The target is a Dabb family protein from Bacillaceae.

Target sequence: MKHQIEHLVFFKFKEGTQEIDKNELVNRFRSLEGNIPGLESVSVGLNTTVEQEFADYEFGMRMLFENREMLAAYQLHPNHLEAVQLVGDIVDDVALVDFEISKL

Starting nanobody (VHH), numbered sequentially along the chain: QVQLQESGGGLVQAGGSLRLSCAASGRTDSIKQMGWFRQAPGKEREFVATIELKTDYEYYTDSVKGRFTISRDNAKNTVYLQMNSLKPDDTAVYYCAARDVSPGRNGAFKINNYWGQGTQVTVSS

The predicted pose of the binder on its target:
Amino acid sequence: MKHQIEHLVFFKFKEGTQEIDKNELVNRFRSLEGNIPGLESVSVGLNTTVEQEFADYEFGMRMLFENREMLAAYQLHPNHLEAVQLVGDIVDDVALVDFEISKL
Amino acid sequence: QVQLQESGGGLVQAGGSLRLSCAASGRTDSIKQMGWFRQAPGKEREFVATIELKTDYEYYTDSVKGRFTISRDNAKNTVYLQMNSLKPDDTAVYYCAARDVSPGRNGAFKINNYWGQGTQVTVSS
Repeated sequence: MKHQIEHLVFFKFKEGTQEIDKNELVNRFRSLEGNIPGLESVSVGLNTTVEQEFADYEFGMRMLFENREMLAAYQLHPNHLEAVQLVGDIVDDVALVDFEISKL
Repeated sequence: QVQLQESGGGLVQAGGSLRLSCAASGRTDSIKQMGWFRQAPGKEREFVATIELKTDYEYYTDSVKGRFTISRDNAKNTVYLQMNSLKPDDTAVYYCAARDVSPGRNGAFKINNYWGQGTQVTVSS
């Protein structure tokens, strides 16, 4: 049985990061949909949580991969590197959660 | 910086074998993953195989499973692609890739990807 992979990514931005740069990062990751083999969908955005106690991560992203192999290939893909270079410039902390889901 | 140098390409008849090598040099202590992509004329660069260096877990694209094997030499920061039962459809420039993940300040990470210049593999019928 083949399992899809949910790849969840959360960022905290460096102090002083401008809103235009945060939105550029959102747009950069959103643009990967349709351009990475085995990446089936991307949902990404800035945190709109009203309760500040729970708003530590300012950026959230969900990527659905066809299987583990395609996630591993994505990590080496040139378009991933381009997005990651921007991450290095403006992101202070990263949290990742990966889990399998079964196709029905 | 990391530099990648591929070798081992060449011309081989269908059904034959080749072994590609990719040597990593420079600041290699933070490389976490290495792998191979290929690009045939008129096609996009496509994933072939990758190995995670901490776990030695291997991943392959479907069209090469059972025919290609990725491996590494721990002492030399070198990965290999053993290509058996080669088909004309395997003809491409093969590129080595490496993913470097370094610890940053405050728990952050710095991620870089590196590419070699490619080595030609040609499989004749």

Nothing here rests on measurement: every structure and every effect on binding is a prediction.

Q: Would you expect G35T, N106E, I111M and N113K to loosen the starting nanobody's hold on the target?

A: Yes, they are predicted to loosen it. In the starting design, CDR3 residue N113 hydrogen-bonds to the backbone of target Q75 and L76, and its neighbour I111 rests on target V84. G35 and N106 only graze the target. The variant has no reliable pose, perhaps because lysine cannot reproduce the short amide's bonds. The starting design remains the incumbent.

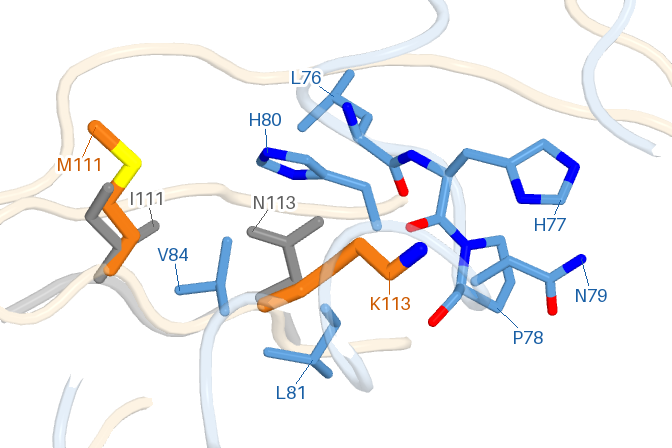
N113K and I111M overlaid on the earlier pose near target L76, L81 and V84, with old side chains gray, new ones orange and target residues blue. Only one of the repeated predictions is pictured each time, with dashes for its possible hydrogen bonds; the text goes by what most predictions agree on, which may be fewer bonds.

Q: With Q33W, N106R and N113R, is binding tightened or loosened?

A: Loosened, by the look of the prediction. Q33, in CDR1, bonds to the backbone of target A72 and lies against target L76. Bulky tryptophan there and long, charged arginine at 113 may both disturb the fit around that leucine, but no dependable pose emerges to confirm it.

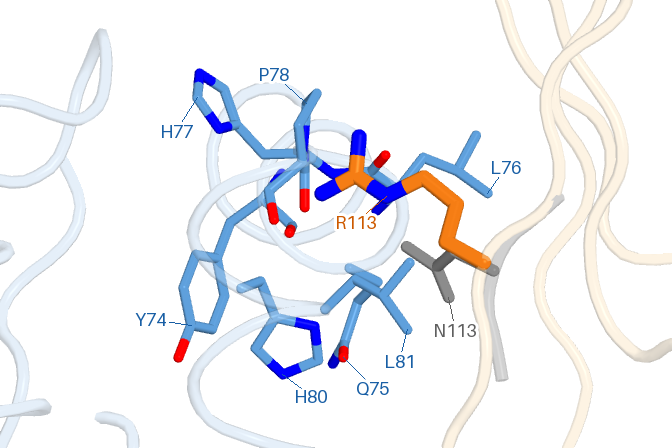
N113R overlaid on the earlier pose near target Q75, L76 and L81.

Q: Is the A98P, R99F, N106S variant an upgrade or a downgrade?

A: A predicted downgrade. R99, in CDR3, touches and hydrogen-bonds to target Q75, and a phenylalanine side chain cannot make that bond. Proline at 98 also removes a backbone NH and could distort the base of the loop. The variant finds no clear placement, so the cause stays open.

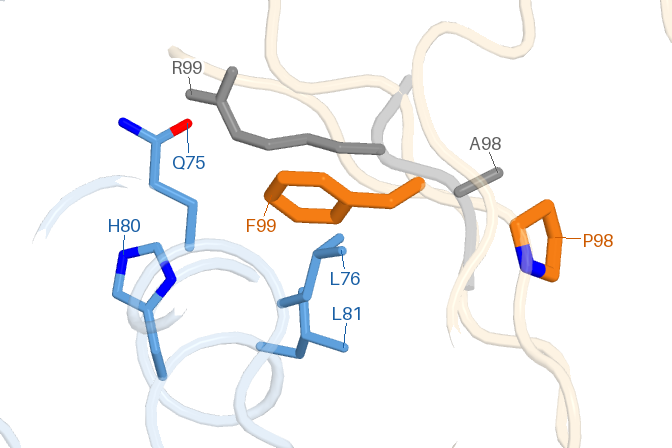
R99F and A98P beside target Q75, L76 and H80.

Q: Were the binder to carry E52Y and K110N, how would it fare against the target relative to the incumbent?

A: Far better, the prediction says. E52, in CDR2, has no stable contact, whereas tyrosine lies against target A72 and Q75 and hydrogen-bonds to Q75. A ring with a polar tip suits an alanine next to a glutamine. Position 110 stays out of contact, so tyrosine is the likelier cause, though it is not tested alone. Both mutations carry forward.

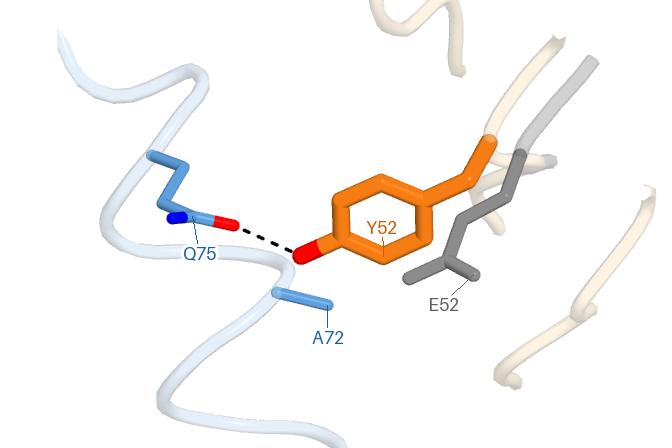
E52Y beside target A72 and Q75.

Q: What is the net effect on binding when the incumbent takes Y52V, Y59D and R99N?

A: A large predicted loss, with no trustworthy pose. CDR2 gives up two rings: Y52, on target A72 and Q75, and Y59, across target R68, E69 and A72. Valine and aspartate cover much less surface, and aspartate may be repelled by target E69. R99's contact with Q75 is at stake too.

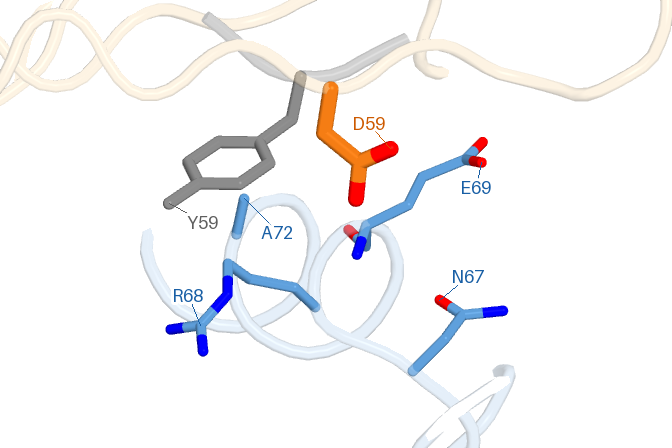
Y59D beside target R68, E69 and A72.

Q: Would you expect M34I and P103R to loosen the binder's hold?

A: No, they are predicted to tighten it. P103, in CDR3, makes no lasting contact, but arginine reaches the backbone of target D92 and forms a salt bridge with target D93. A long, positive side chain suits this acidic stretch of strand and probably explains the gain, since position 34 only brushes target L76 either way. This variant becomes the incumbent.

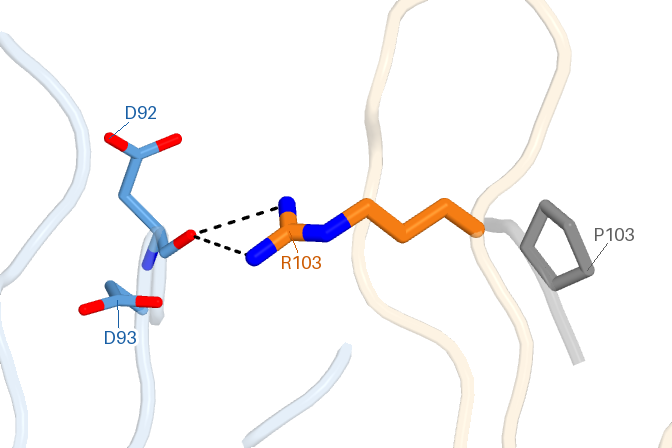
P103R beside target D92 and D93.

Q: With Y52I and F109R, is binding tightened or loosened?

A: Apparently loosened, in the model. Where F109 of CDR3 rests on target V94, arginine makes a salt bridge with target D93 and hydrogen bonds with target Y57, D93 and V94. However, isoleucine loses tyrosine's contacts with target A72 and Q75, and binder R103, I111 and N113 each lose an interaction. The new polar bonds seem not to repay those losses.

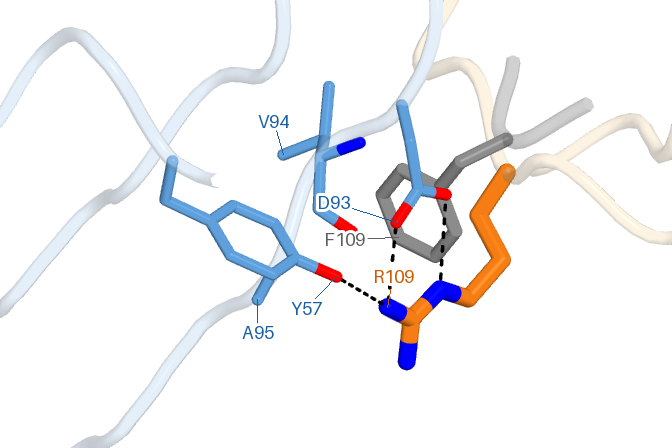
F109R near target Y57, D93 and V94, with the old binder overlaid on the new pose.

Q: Is the A97S, F109S variant an upgrade or a downgrade?

A: A computed downgrade. At the base of CDR3, S97 sits closer against target L76 than alanine does. S109, though, gives up the ring's contact with target V94 and merely skims target V87, G88 and V91. Serine is probably too small and polar to cover this valine-rich surface.

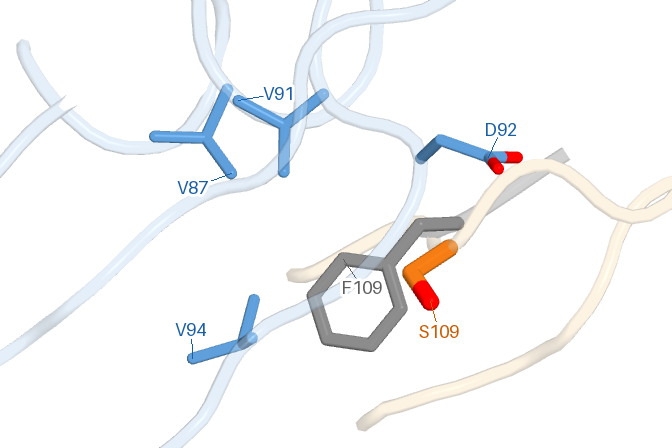
F109S among target V87, V91 and V94.

Q: Were the binder to carry I34V, R99G and V101I, how would it compare with the incumbent?

A: It would likely bind far worse, as modelled. Glycine removes R99's contact with target Q75 and may make CDR3 floppier, while positions 34 and 101 show no change in contact. Framework residues F37 and F47 gain contacts, but binder D62 ends up near target E69, an unfavorable pairing of negative charges.

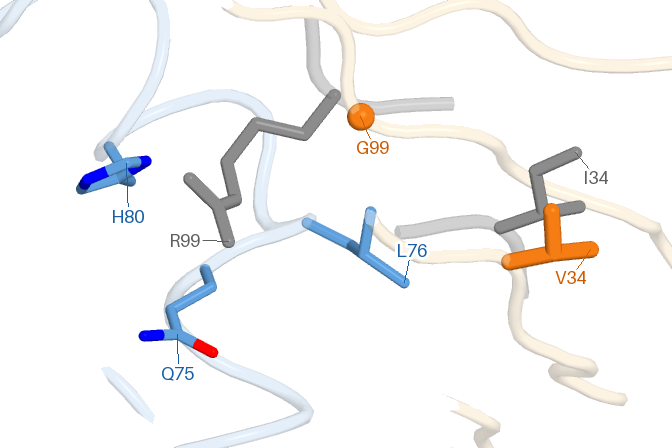
R99G and I34V near target Q75, L76 and H80.

Q: What is the net effect of Q33R and A108T?

A: A large computed loss, and the pose becomes uncertain. A108, in CDR3, has only a glancing contact with target K14, while Q33 engages target A72 and L76. Arginine, like tryptophan earlier, may be too large for glutamine's place, although a branched threonine could also disturb the loop.

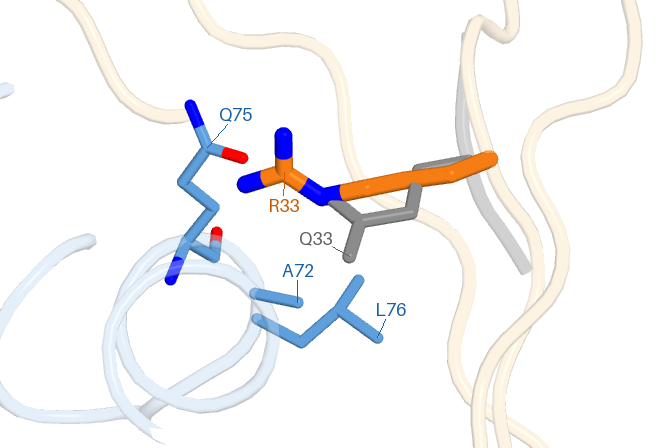
Q33R overlaid on the earlier pose near target A72, Q75 and L76.

Q: Would you expect Y52L and N112L to loosen the binder's hold?

A: Yes, a great deal, according to the prediction. N112, in CDR3, scarcely meets target L81, whereas Y52 both covers target A72 and bonds to Q75. No convincing pose remains. Taken with the valine and isoleucine variants, this suggests that hydrophobicity alone is not enough at 52.

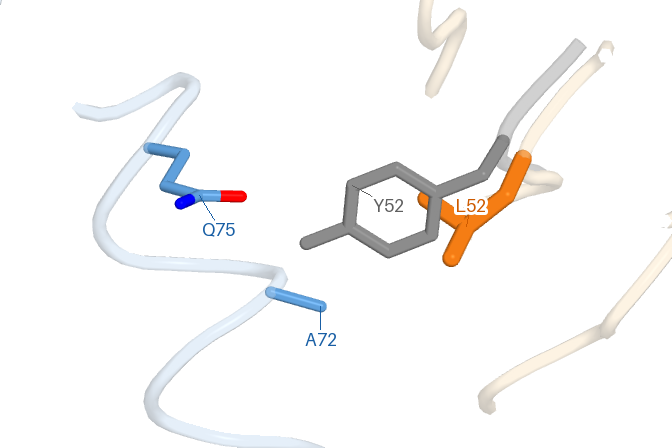
Y52L beside target A72 and Q75.

Q: With Y52G and F109L, is binding tightened or loosened?

A: Greatly loosened, going by the model. Two rings go at once, one from target A72 and Q75 and the other from target V94. Glycine offers no side chain in return, and leucine a smaller one. With no secure pose, their shares of the loss cannot be separated.

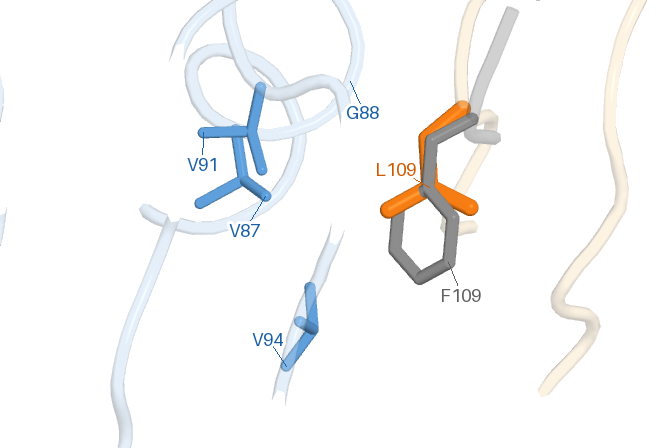
F109L near target V87, V91 and V94.

Q: Is the D29S, T55S, A108G, N113Y variant an upgrade or a downgrade?

A: A predicted upgrade. N113 bonds to the backbone of target L76 and touches L81. Tyrosine gives up that bond but spreads over target L76, L81 and V84, a hydrophobic patch well suited to a ring. G108 lightly meets target G88, V91 and D92 as well as K14, and both serines stay out of contact. Tyrosine is a plausible source of the gain, but all four mutations arrive together and all carry forward.

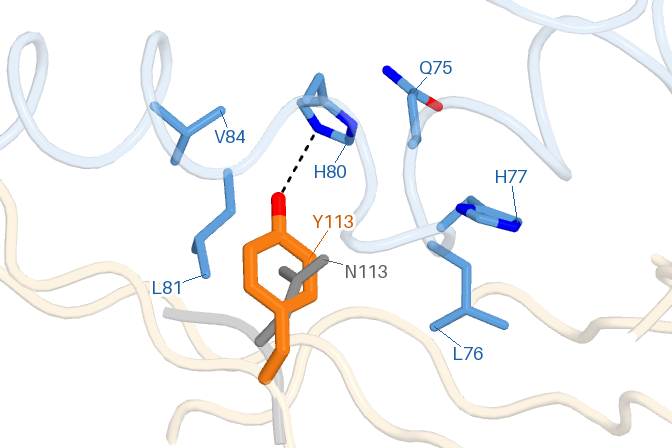
N113Y beside target L76, L81 and V84.

Q: Were the binder to carry Y52N and R103N, how would it fare relative to the incumbent?

A: Far worse, by prediction, with no well-defined pose. Asparagine can hydrogen-bond, but it lacks the ring that Y52 lays on target A72. It also lacks the reach and charge of R103, which in this incumbent forms its salt bridge with target D92. Two separate anchors are probably weakened together.

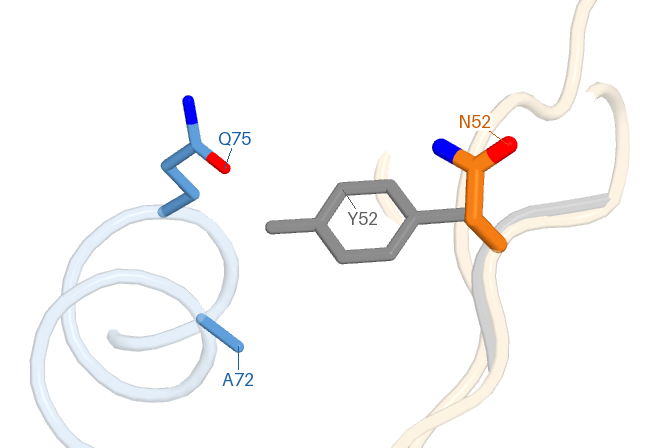
Y52N overlaid on the earlier pose near target A72 and Q75.

Q: What is the net effect of Q33N, R103Y, G108N and Y113Q?

A: A large predicted loss, with a shifted pose. N33, one carbon shorter than glutamine, loses the bond to target A72. Y103 cannot keep the salt bridge to target D92, and N108 loses glycine's light contacts. Q113 bonds to the backbone of target Q75 but no longer covers V84. Any of these could contribute.

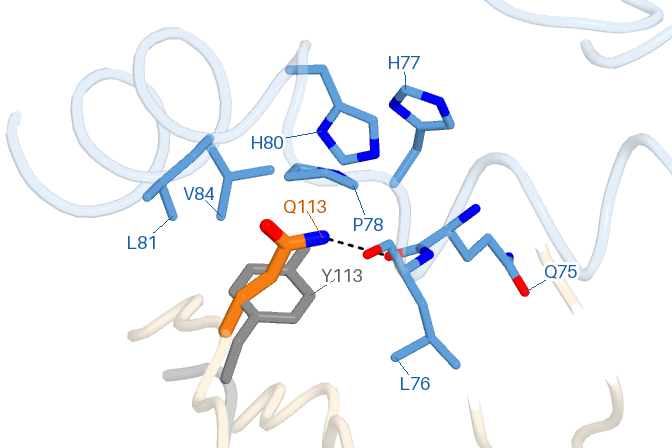
Y113Q near target Q75, L76, L81 and V84.

Q: Would you expect R99F and Y113N to loosen the binder's hold?

A: Yes, the model has it loosening. F99 lies against target Q75 and H80, but arginine's bond to the Q75 backbone is gone. N113 recovers its bond to the backbone of target L76 while surrendering tyrosine's packing on L76 and V84. The result fits a preference for polar bonding at 99, broad coverage at 113, or both.

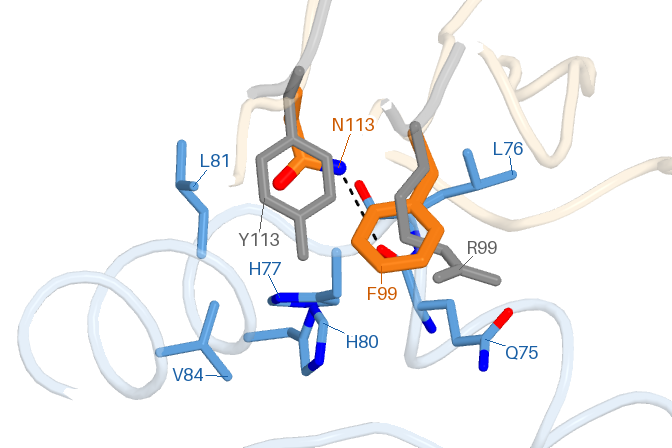
Y113N and R99F near target Q75, L76, H80 and V84.

Q: With Y57E, D100A and I111P, is binding tightened or loosened?

A: Tightened, by the look of the model. I111 rests on target V84, while proline meets both V84 and V87. Binder F109 also gains contact with V87 and a backbone-to-backbone bond with target V91, though it leaves D93 and binder R99 stops packing on Q75. Proline may hold CDR3 in a shape that fits these valines. Binder positions 57 and 100 make no stable contact, yet could matter indirectly. All three mutations join the incumbent.

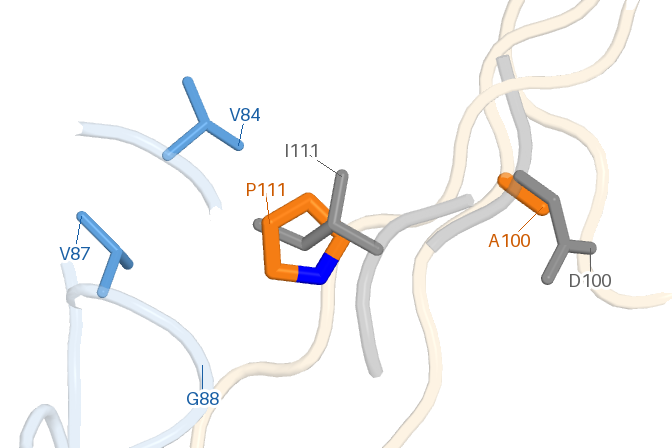
I111P and D100A, with target V84, V87 and G88.

Q: Is the P111G, Y113F variant an upgrade or a downgrade?

A: A steep predicted downgrade. Glycine loses target V87 and hardly reaches V84. Y113 spans target L76, H77, P78 and V84 in the incumbent, whereas phenylalanine meets only L76 and L81. Binder Q33 and F37 lose contacts too. A more flexible loop could be responsible, so the result does not establish that tyrosine's hydroxyl is needed.

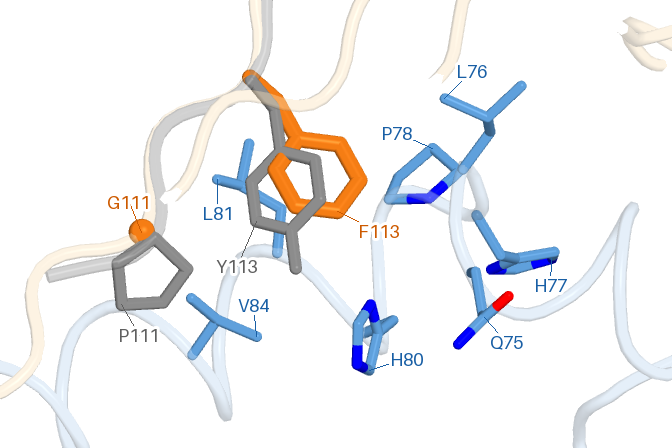
Y113F and P111G near target L76, P78, L81 and V84.

Q: Were the binder to carry A98L and F109L, how would it compare with the incumbent?

A: Likely worse, as computed. Position 98 only grazes target L76 with either side chain. L109 keeps target V94 but loses V87 and the backbone bond to V91, suggesting that phenylalanine's broader face bridges the valines better. The incumbent stands.

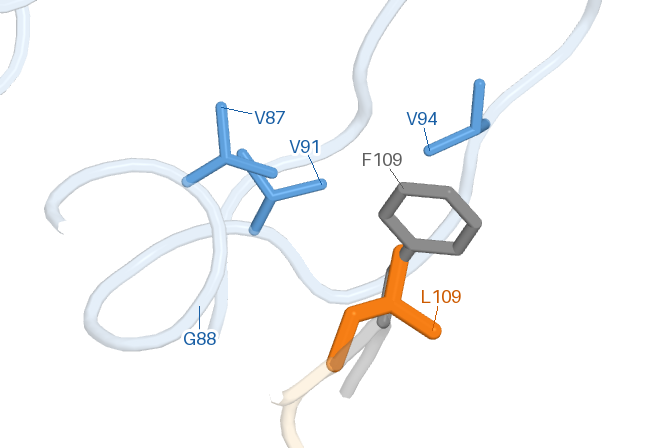
F109L beside target V87, V91 and V94.

The best design overall carries D29S, M34I, E52Y, T55S, Y57E, D100A, P103R, A108G, K110N, I111P and N113Y. It has a confidently modelled interface and is predicted to bind far better than the start.

Final sequence: QVQLQESGGGLVQAGGSLRLSCAASGRTSSIKQIGWFRQAPGKEREFVATIYLKSDEEYYTDSVKGRFTISRDNAKNTVYLQMNSLKPDDTAVYYCAARAVSRGRNGGFNPNYYWGQGTQVTVSS

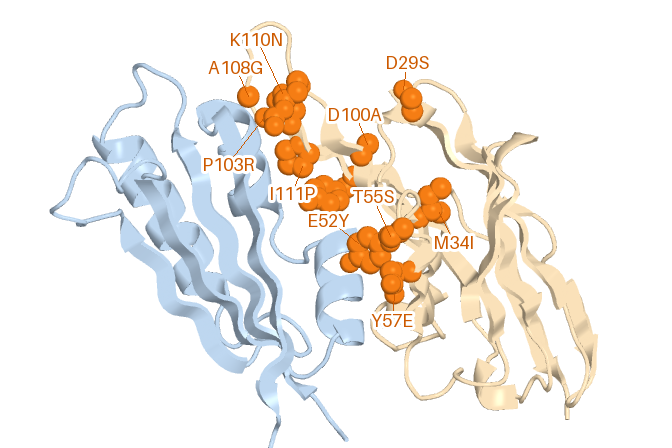
The final complex, with the target pale blue, the binder pale orange and side chains that differ from the start as orange spheres.

The predictions favor a binder that combines rings with well-placed polar groups along the target's R68 to L76 stretch. Binder Y59 covers R68, E69 and A72, and K65 pairs with E69. Y52 rests on A72 and bonds to Q75, while Q33 and R99 supply bonds to the target backbone. Binder F37, F47, A97 and W115 add contacts around target A73, L76 and H77.

Further along, the predictions favor hydrophobic coverage from CDR3: tyrosine at 113 over target L76, H77, P78 and V84, proline at 111 on V84 and V87, and phenylalanine at 109 between V87 and V94. The acidic target pair D92 and D93 suits a long, positive side chain such as R103.

They disfavor variants that replace tyrosine at 52, resize glutamine at 33, remove arginine from 99 or 103, give up the ring at 109, or put glycine at 111 or a positive charge at 113. Because every variant combines mutations, these preferences are inferences from recurring patterns and changed contacts.